# Nanobody variants against an Hpt domain-containing protein

The target was an Hpt domain-containing protein from Paracoccaceae.

Target sequence: MIDWSRVNELKGEIGEDGFAEVVELFLDEVETAIARLSPDSPARKLETDMHFLKGSAWNLGFVEFGAVCHDVGRRAAEGAFQAGDLERLKDCYGESKAVFLGGIGGKGKTSAA

Starting nanobody, numbered sequentially along the chain: QWQLVESGGGLVQAGGSLRLSCTASGFPVSRSLMGWYRQTAGNEREWVALILIGGSTAYADSVKGRFTISRDNAKNTVYLQMNSLKPEDTAVYYCTASRFDRDKGLVIYWGQGTPVTVSS

Predicted starting complex, target first:
């Protein structure tokens, strides 16, 4: 879901403070673009939006979200795009974000086993 | 294919200014994660600045307030304006662009580098 090798490489290159700032900016750009998606948009616009989301996602190691963006873009180009594709994309982003933030925050398990 | 051509480096006295340019061909800078890195002799490359696809900018602490990354989509060019230069800014400066390749994944392209020397 997250390429931690890529995430840690970037963090090492730009430092802790730089990384925190870049993460904030990345999440803002991606969430703004997601919020503007509409199932009623022309296919060409959806393809363009998916290309931007894919590129942004993979630069930060969001491998699965980027792959979903790629697939949705392909479906839009083929005339196979459906409203459920946007729901799948948003769900994947939400899960990816939660895993990412948990990974940098050291989230523990709570099961009583 | 993607090409990055840097220019604007040179010799300048401390306190001076330089503007580096990085002109891209084969892709629009507006759709790419663009950045500047620098390398001094015998050291690893150091990040300087980044401009995200959406236009947001970030800087290394050592250059904040002195350096500004910007982009001109009409000229397909990214700039690094360097003010209040210090001898420790002496380095070869590299422009970078990230491209996704279906077979190779994320590929980072580098320019040839432009040397900057800041004399005391």
């Amino acid at each position: 879901m997250i390429d931690w090798s890529r995430v840690n490489e970037l963090k090492g290159e730009i430092g802790e403070d730089g990384f925190a700032e870049v993460v904030e900016l990345f999440l803002d750009e991606v969430e703004t673009a997601i919020a503007r998606l509409s199932p009623d948009s022309p296919a060409r616009k959806l393809e363009t939006d998916m290309h931007f989301l894919k590129g942004s996602a993979w630069n930060l190691g969001f491998v699965e979200f980027g792959a979903v963006c790629h697939d949705v873009g392909r479906r839009a180009a083929e005339g196979a795009f459906q409203a459920g594709d946007l729901e799948r994309l948003k769900d994947c982003y939400g899960e990816s974000k939660a895993v990412f933030l948990g990974g940098i925050g050291g989230k523990g398990k709570t099961s009583a086993a | 294919q993607w090409q990055l051509v840097e220019s604007g480096g040179g010799l300048v006295q401390a306190g001076g200014s330089l503007r580096l340019s990085c002109t891209a061909s084969g892709f629009p800078v507006s759709r790419s994660l663009m950045g500047w890195y620098r390398q001094t002799a015998g050291n690893e490359r150091e990040w300087v600045a980044l401009i995200l696809i959406g236009g947001s900018t970030a800087y290394a602490d050592s250059v904040k307030g002195r350096f500004t990354i910007s982009r001109d989509n009409a000229k397909n060019t990214v700039y690094l304006q360097m003010n209040s230069l210090k001898p420790e800014d002496t380095a070869v400066y590299y422009c970078t662009a990230s491209r996704f390749d279906r077979d190779k994944g994320l590929v980072i392209y580098w320019g040839q580098g432009t040397p900057v020397t800041v004399s005391s």

All structures and outcomes here were predicted rather than measured, and real binding may differ.

## Variant 1: T57I/S98Y/F100I

In the starting binder, T57 in CDR2 grazed target E21 and L25. In CDR3, S98 hydrogen-bonded to target N59 and F100 lay against target W58. Together the edits were expected to hurt badly. No reliable pose emerged, so blame could not be assigned, and the start remained the parent sequence.

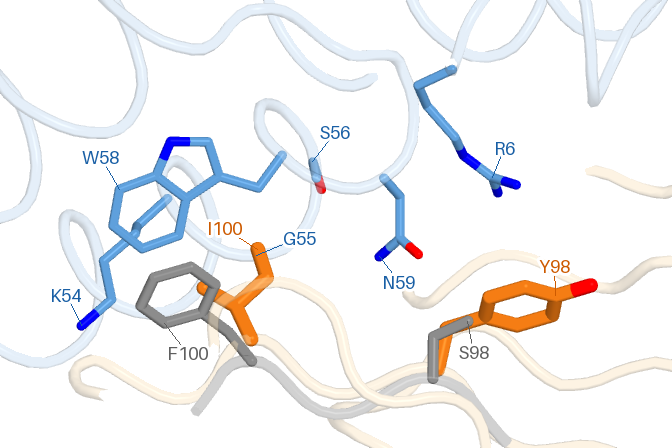
F100I and S98Y overlaid on the parent pose near target W58 and N59, with old side chains gray, new ones orange and target residues blue. Throughout, dashed lines are the polar contacts of just the one model drawn; the discussion ignores those that don't recur across predictions.

## Variant 2: I53L

Binder I53 in CDR2 rested on target F52 and G55. Leucine was expected to help greatly, and this variant became the parent sequence. L53 touched the same residues, so moving the branch point farther from the backbone may simply have fitted this nonpolar surface better.

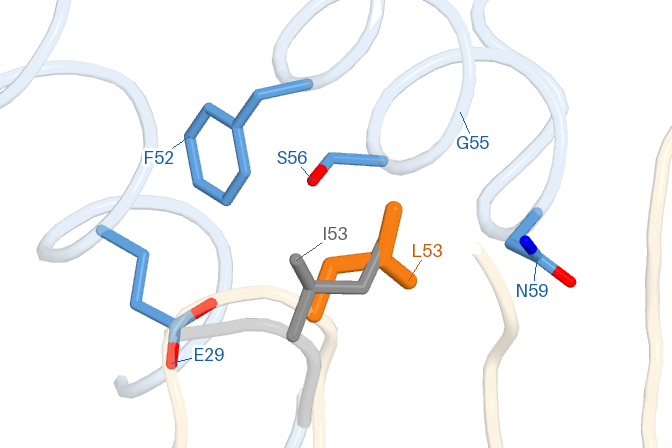
I53L beside target F52 and G55.

## Variant 3: L53I/T57L/S98T

Binder L53 sat on target F52 and G55, while T57 brushed target E21 and L25, and S98 brushed target R6 and N59. This combination was expected to hurt severely, and it could not be placed confidently. Undoing I53L probably contributed, although the other edits were not isolated.

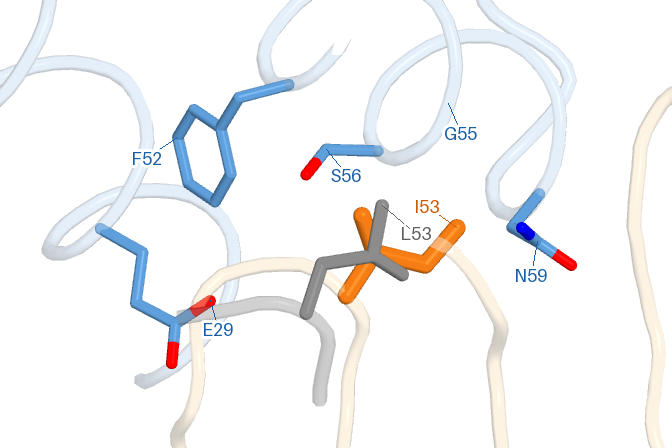
L53I overlaid on the parent pose near target F52 and G55.

## Variant 4: R31D

In CDR1, R31 leaned against target H51. The switch to aspartate was expected to help and was carried forward. D31 kept that contact and added a hydrogen bond to H51, suggesting that a short acceptor suited the histidine better than a long, positive side chain.

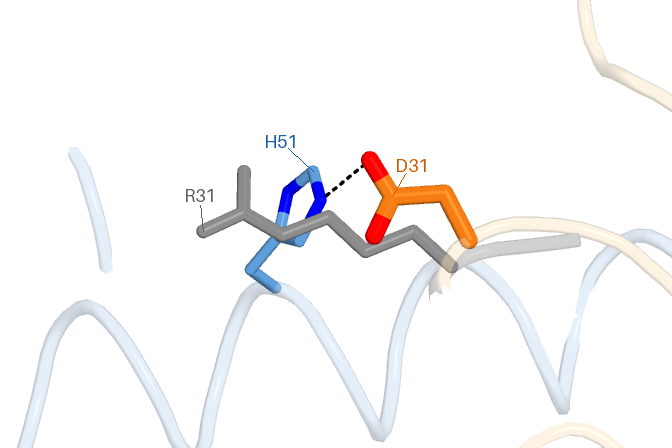
R31D beside target H51.

## Variant 5: R102E

R102 in CDR3 had no lasting contact with the target. Reversing its charge was expected to make little difference, and the parent sequence stood. E102 only skimmed target H70, probably too lightly to matter.

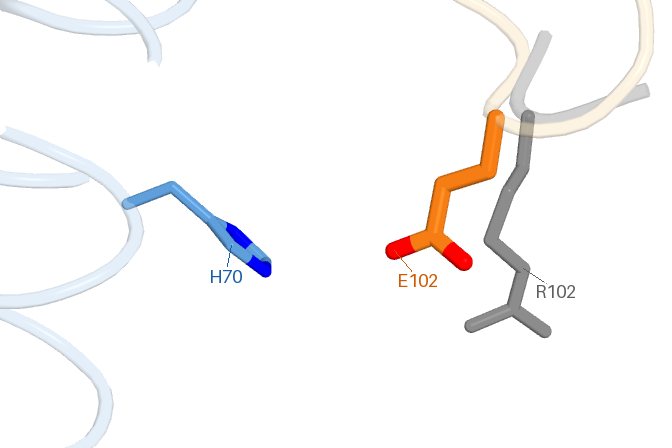
R102E near target H70.

## Variant 6: I108D

I108 in CDR3 lightly touched target R6, E9 and E13. Aspartate was expected neither to help nor to hurt, and was not kept. D108 came near the like charge of target E9, apparently at little cost in this peripheral spot.

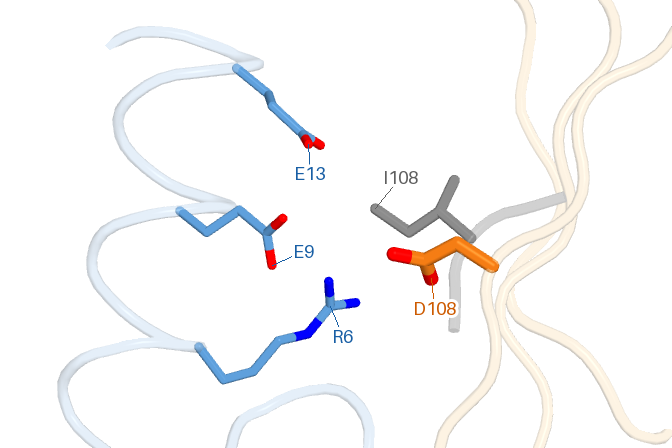
I108D near target R6, E9 and E13.

## Variant 7: S56Y/S98G/L106I

Binder S56 in CDR2 nestled against target L25 and E29, hydrogen-bonding to E29 through backbone and side chain. In CDR3, the S98 backbone bonded to target N59, and L106 contacted target R6 and N59. The edits were expected to hurt heavily and gave no dependable pose. Tyrosine may have crowded E29, or glycine may have loosened the loop.

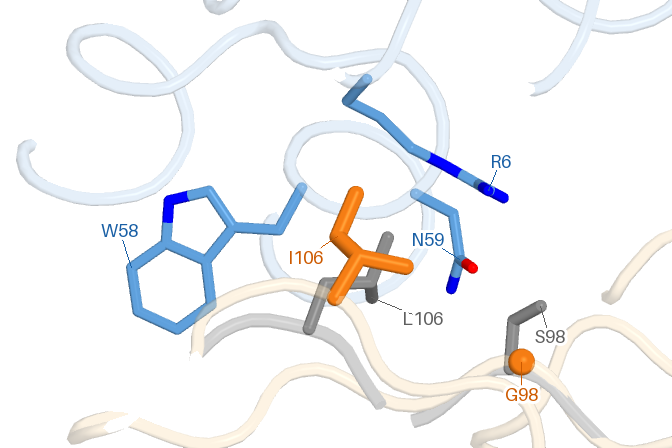
L106I and S98G overlaid on the parent pose near target R6, W58 and N59.

## Variant 8: L33P

L33 in CDR1 pressed against target N59. Proline here was expected to hurt a great deal. P33 still touched N59, while binder L50 shifted from target I14 to V22. Proline restricts the backbone and lacks an amide hydrogen, so it may have distorted the surrounding binding surface.

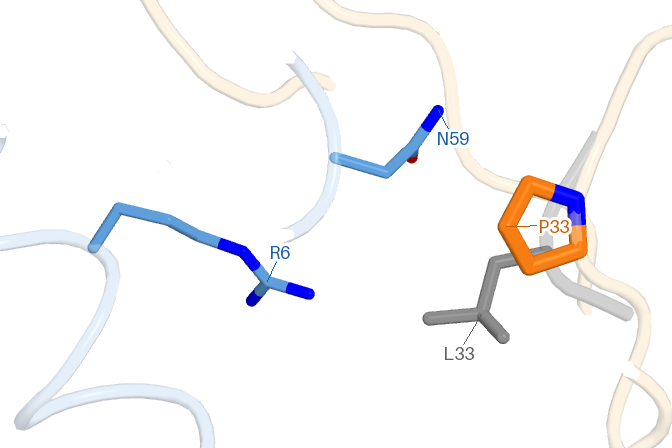
L33P near target R6 and N59.

## Variant 9: Y59K

Binder Y59 in CDR2 made only glancing contact with target E21. The expected effect of lysine was negligible, and the parent sequence was retained. K59 stayed just as marginal and formed no salt bridge with E21, despite their opposite charges.

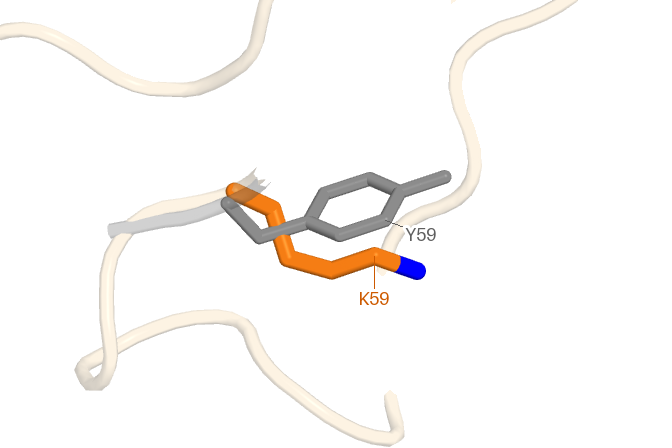
Y59K, with no target residue close enough to be drawn.

## Variant 10: L53D

Binder L53 covered target F52 and G55. Aspartate was expected to hurt sharply. D53 touched target F52 and S56 and hydrogen-bonded to the target's S56 backbone and N59, but it left target G55, and binder L106 lost its contact with N59. The new bonds probably could not repay the lost packing and the cost of partly burying a charge.

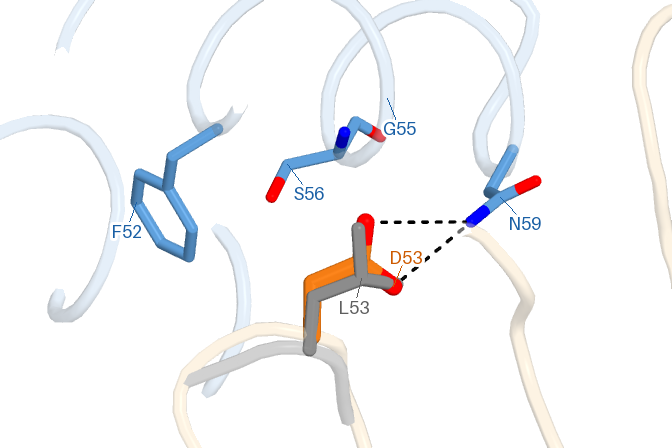
L53D among target F52, G55, S56 and N59.

## Variant 11: L33Y/S56Y/F100L

Binder L33 met target N59, binder S56 engaged target L25 and E29, and binder F100 lay on target W58. Changing all three was expected to hurt greatly, and the model settled on no trustworthy pose. S56Y was shared with variant 7, which cast suspicion on it without isolating it.

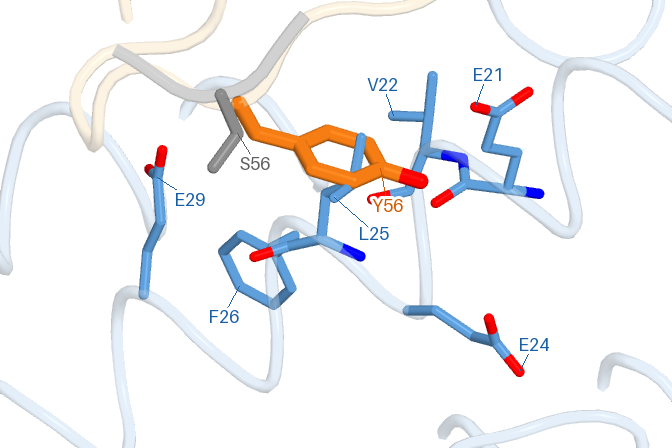
S56Y overlaid on the parent pose near target L25 and E29.

## Variant 12: I108V

Binder I108 lay just within reach of target R6, E9 and E13. Shortening it to valine was expected to change little, so isoleucine stayed. V108 had no persistent target contact, while binder R102 gained a hydrogen bond to target H70. Both differences were probably minor.

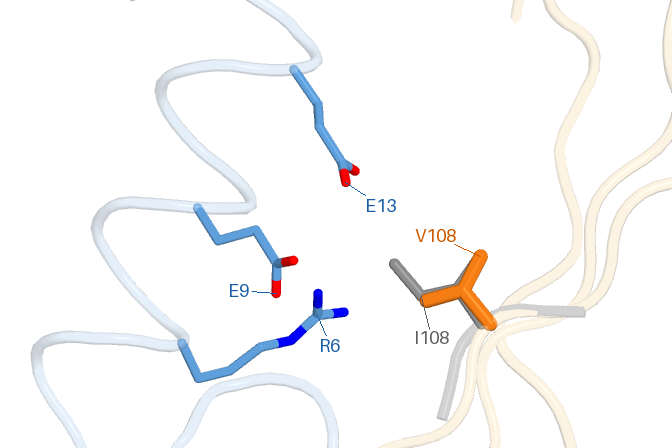
I108V near target R6, E9 and E13.

## Variant 13: L53E/S56T/F100R

In the parent sequence, L53 contacted target F52 and G55, binder S56 held target L25 and E29, and F100 met target W58. These edits were expected to hurt badly, and the pose became uncertain. Placing charges against aromatic surfaces was a plausible cause, though threonine could also have disturbed the bonds to E29.

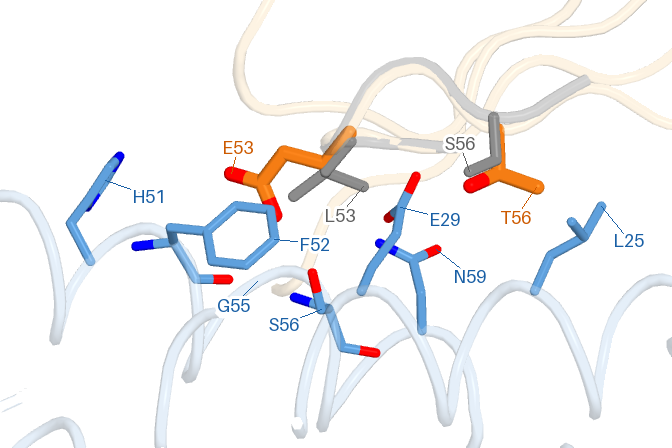
S56T and L53E overlaid on the parent pose near target L25, E29 and F52.

## Variant 14: L52K

Binder L52 in CDR2 was tucked against target L25, F26 and E29. On its own, lysine was expected to hurt severely. No convincing complex was modelled. Although E29 offered an opposite charge, the hydrophobic contact with L25 and F26 probably mattered more.

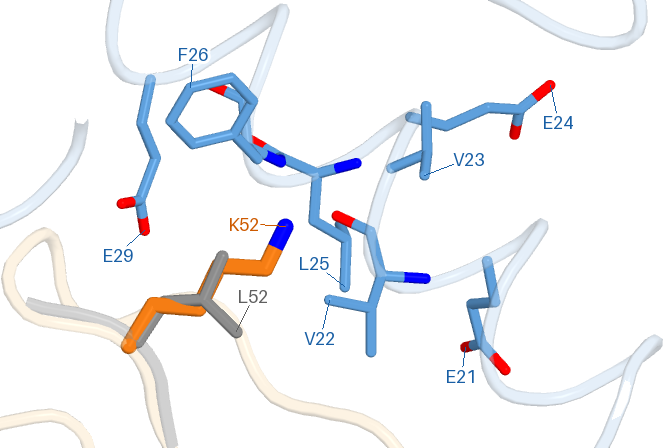
L52K overlaid on the parent pose near target L25, F26 and E29.

## Variant 15: L53K

Binder L53 lay across target F52 and G55. This lysine was expected to hurt heavily too, leaving no reliable pose. Together with L53D, the result suggested that the patch disfavored a charge of either sign.

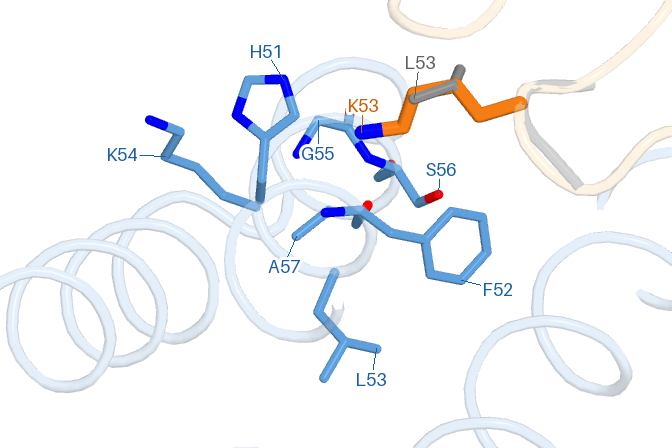
L53K overlaid on the parent pose near target F52 and G55.

## Variant 16: S32A/R99I/F100I

S32 in CDR1 and R99 in CDR3 had no stable target contacts, while F100 rested on target W58. The set was expected to help, and all three edits entered the parent sequence. I100 still met W58, and A32 and I99 remained without steady partners, so the contacts did not explain the gain. Altered loop shape was possible, but no single edit could be credited.

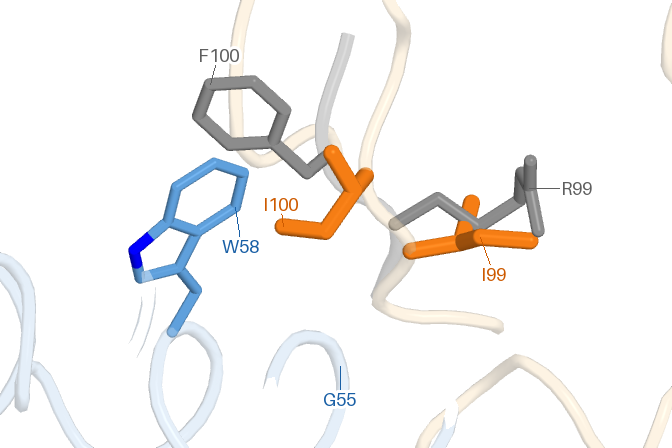
F100I and R99I near target G55 and W58.

## Variant 17: I108R

Binder I108 still grazed target R6, E9 and E13. Arginine was expected to be roughly neutral and was not adopted. R108 formed a salt bridge with E13 but approached the positive R6, and binder S98 lost hydrogen bonds to target R6 and N59. Gains and losses may have cancelled at a position that had also tolerated aspartate and valine.

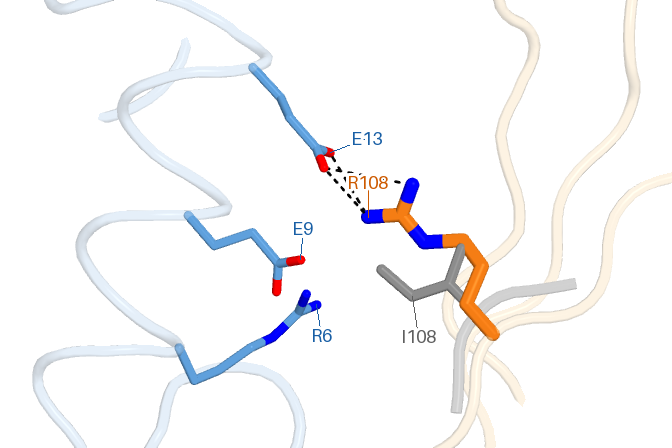
I108R near target R6, E9 and E13.

## The final design and what the target favored

The best design was variant 16, carrying R31D/S32A/I53L/R99I/F100I. Relative to the start, these edits together were expected to help greatly, and the interface was predicted with confidence.

Final sequence: QWQLVESGGGLVQAGGSLRLSCTASGFPVSDALMGWYRQTAGNEREWVALILLGGSTAYADSVKGRFTISRDNAKNTVYLQMNSLKPEDTAVYYCTASIIDRDKGLVIYWGQGTPVTVSS

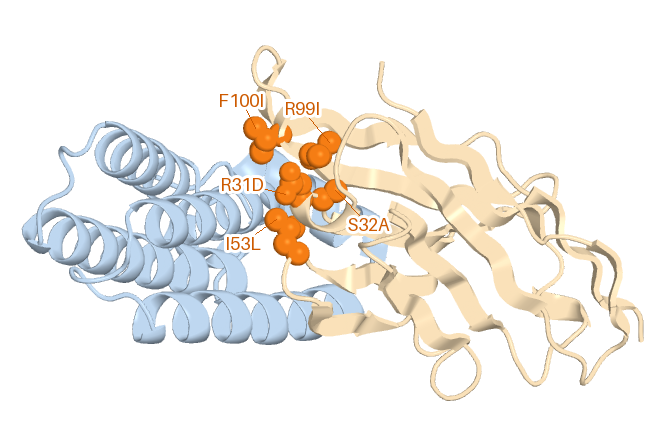
The final complex, with the target pale blue, the binder pale orange and side chains that differ from the start as orange spheres.

The predictions most clearly favored nonpolar side chains in CDR2: L52 against target L25 and F26, and L53 against target F52, G55 and S56. Shape mattered as well, since leucine far outperformed isoleucine at binder position 53. In CDR1, they preferred aspartate to arginine at 31, facing target H51, and leucine to proline at 33, facing target N59. Target W58 accepted phenylalanine or isoleucine at binder position 100.

Other contacts in the favored design were never tested singly. Binder G54, G55 and the small, polar S56 hydrogen-bonded to target E29, while binder S98 bonded to target R6 and N59, with L106 packed alongside. Binder W47 and L50 covered target I14, and the framework's Y37 and K64 paired with target E13 and E21, respectively.

The predictions argued against charges at binder positions 52 and 53, proline at 33 and, less certainly, replacing the serines at 56 and 98. The edits tried at peripheral positions 59, 102 and 108 offered little. An added polar bond was favored where existing packing survived, as at 31, but did not make up for losing a well-fitted hydrophobic contact at 53.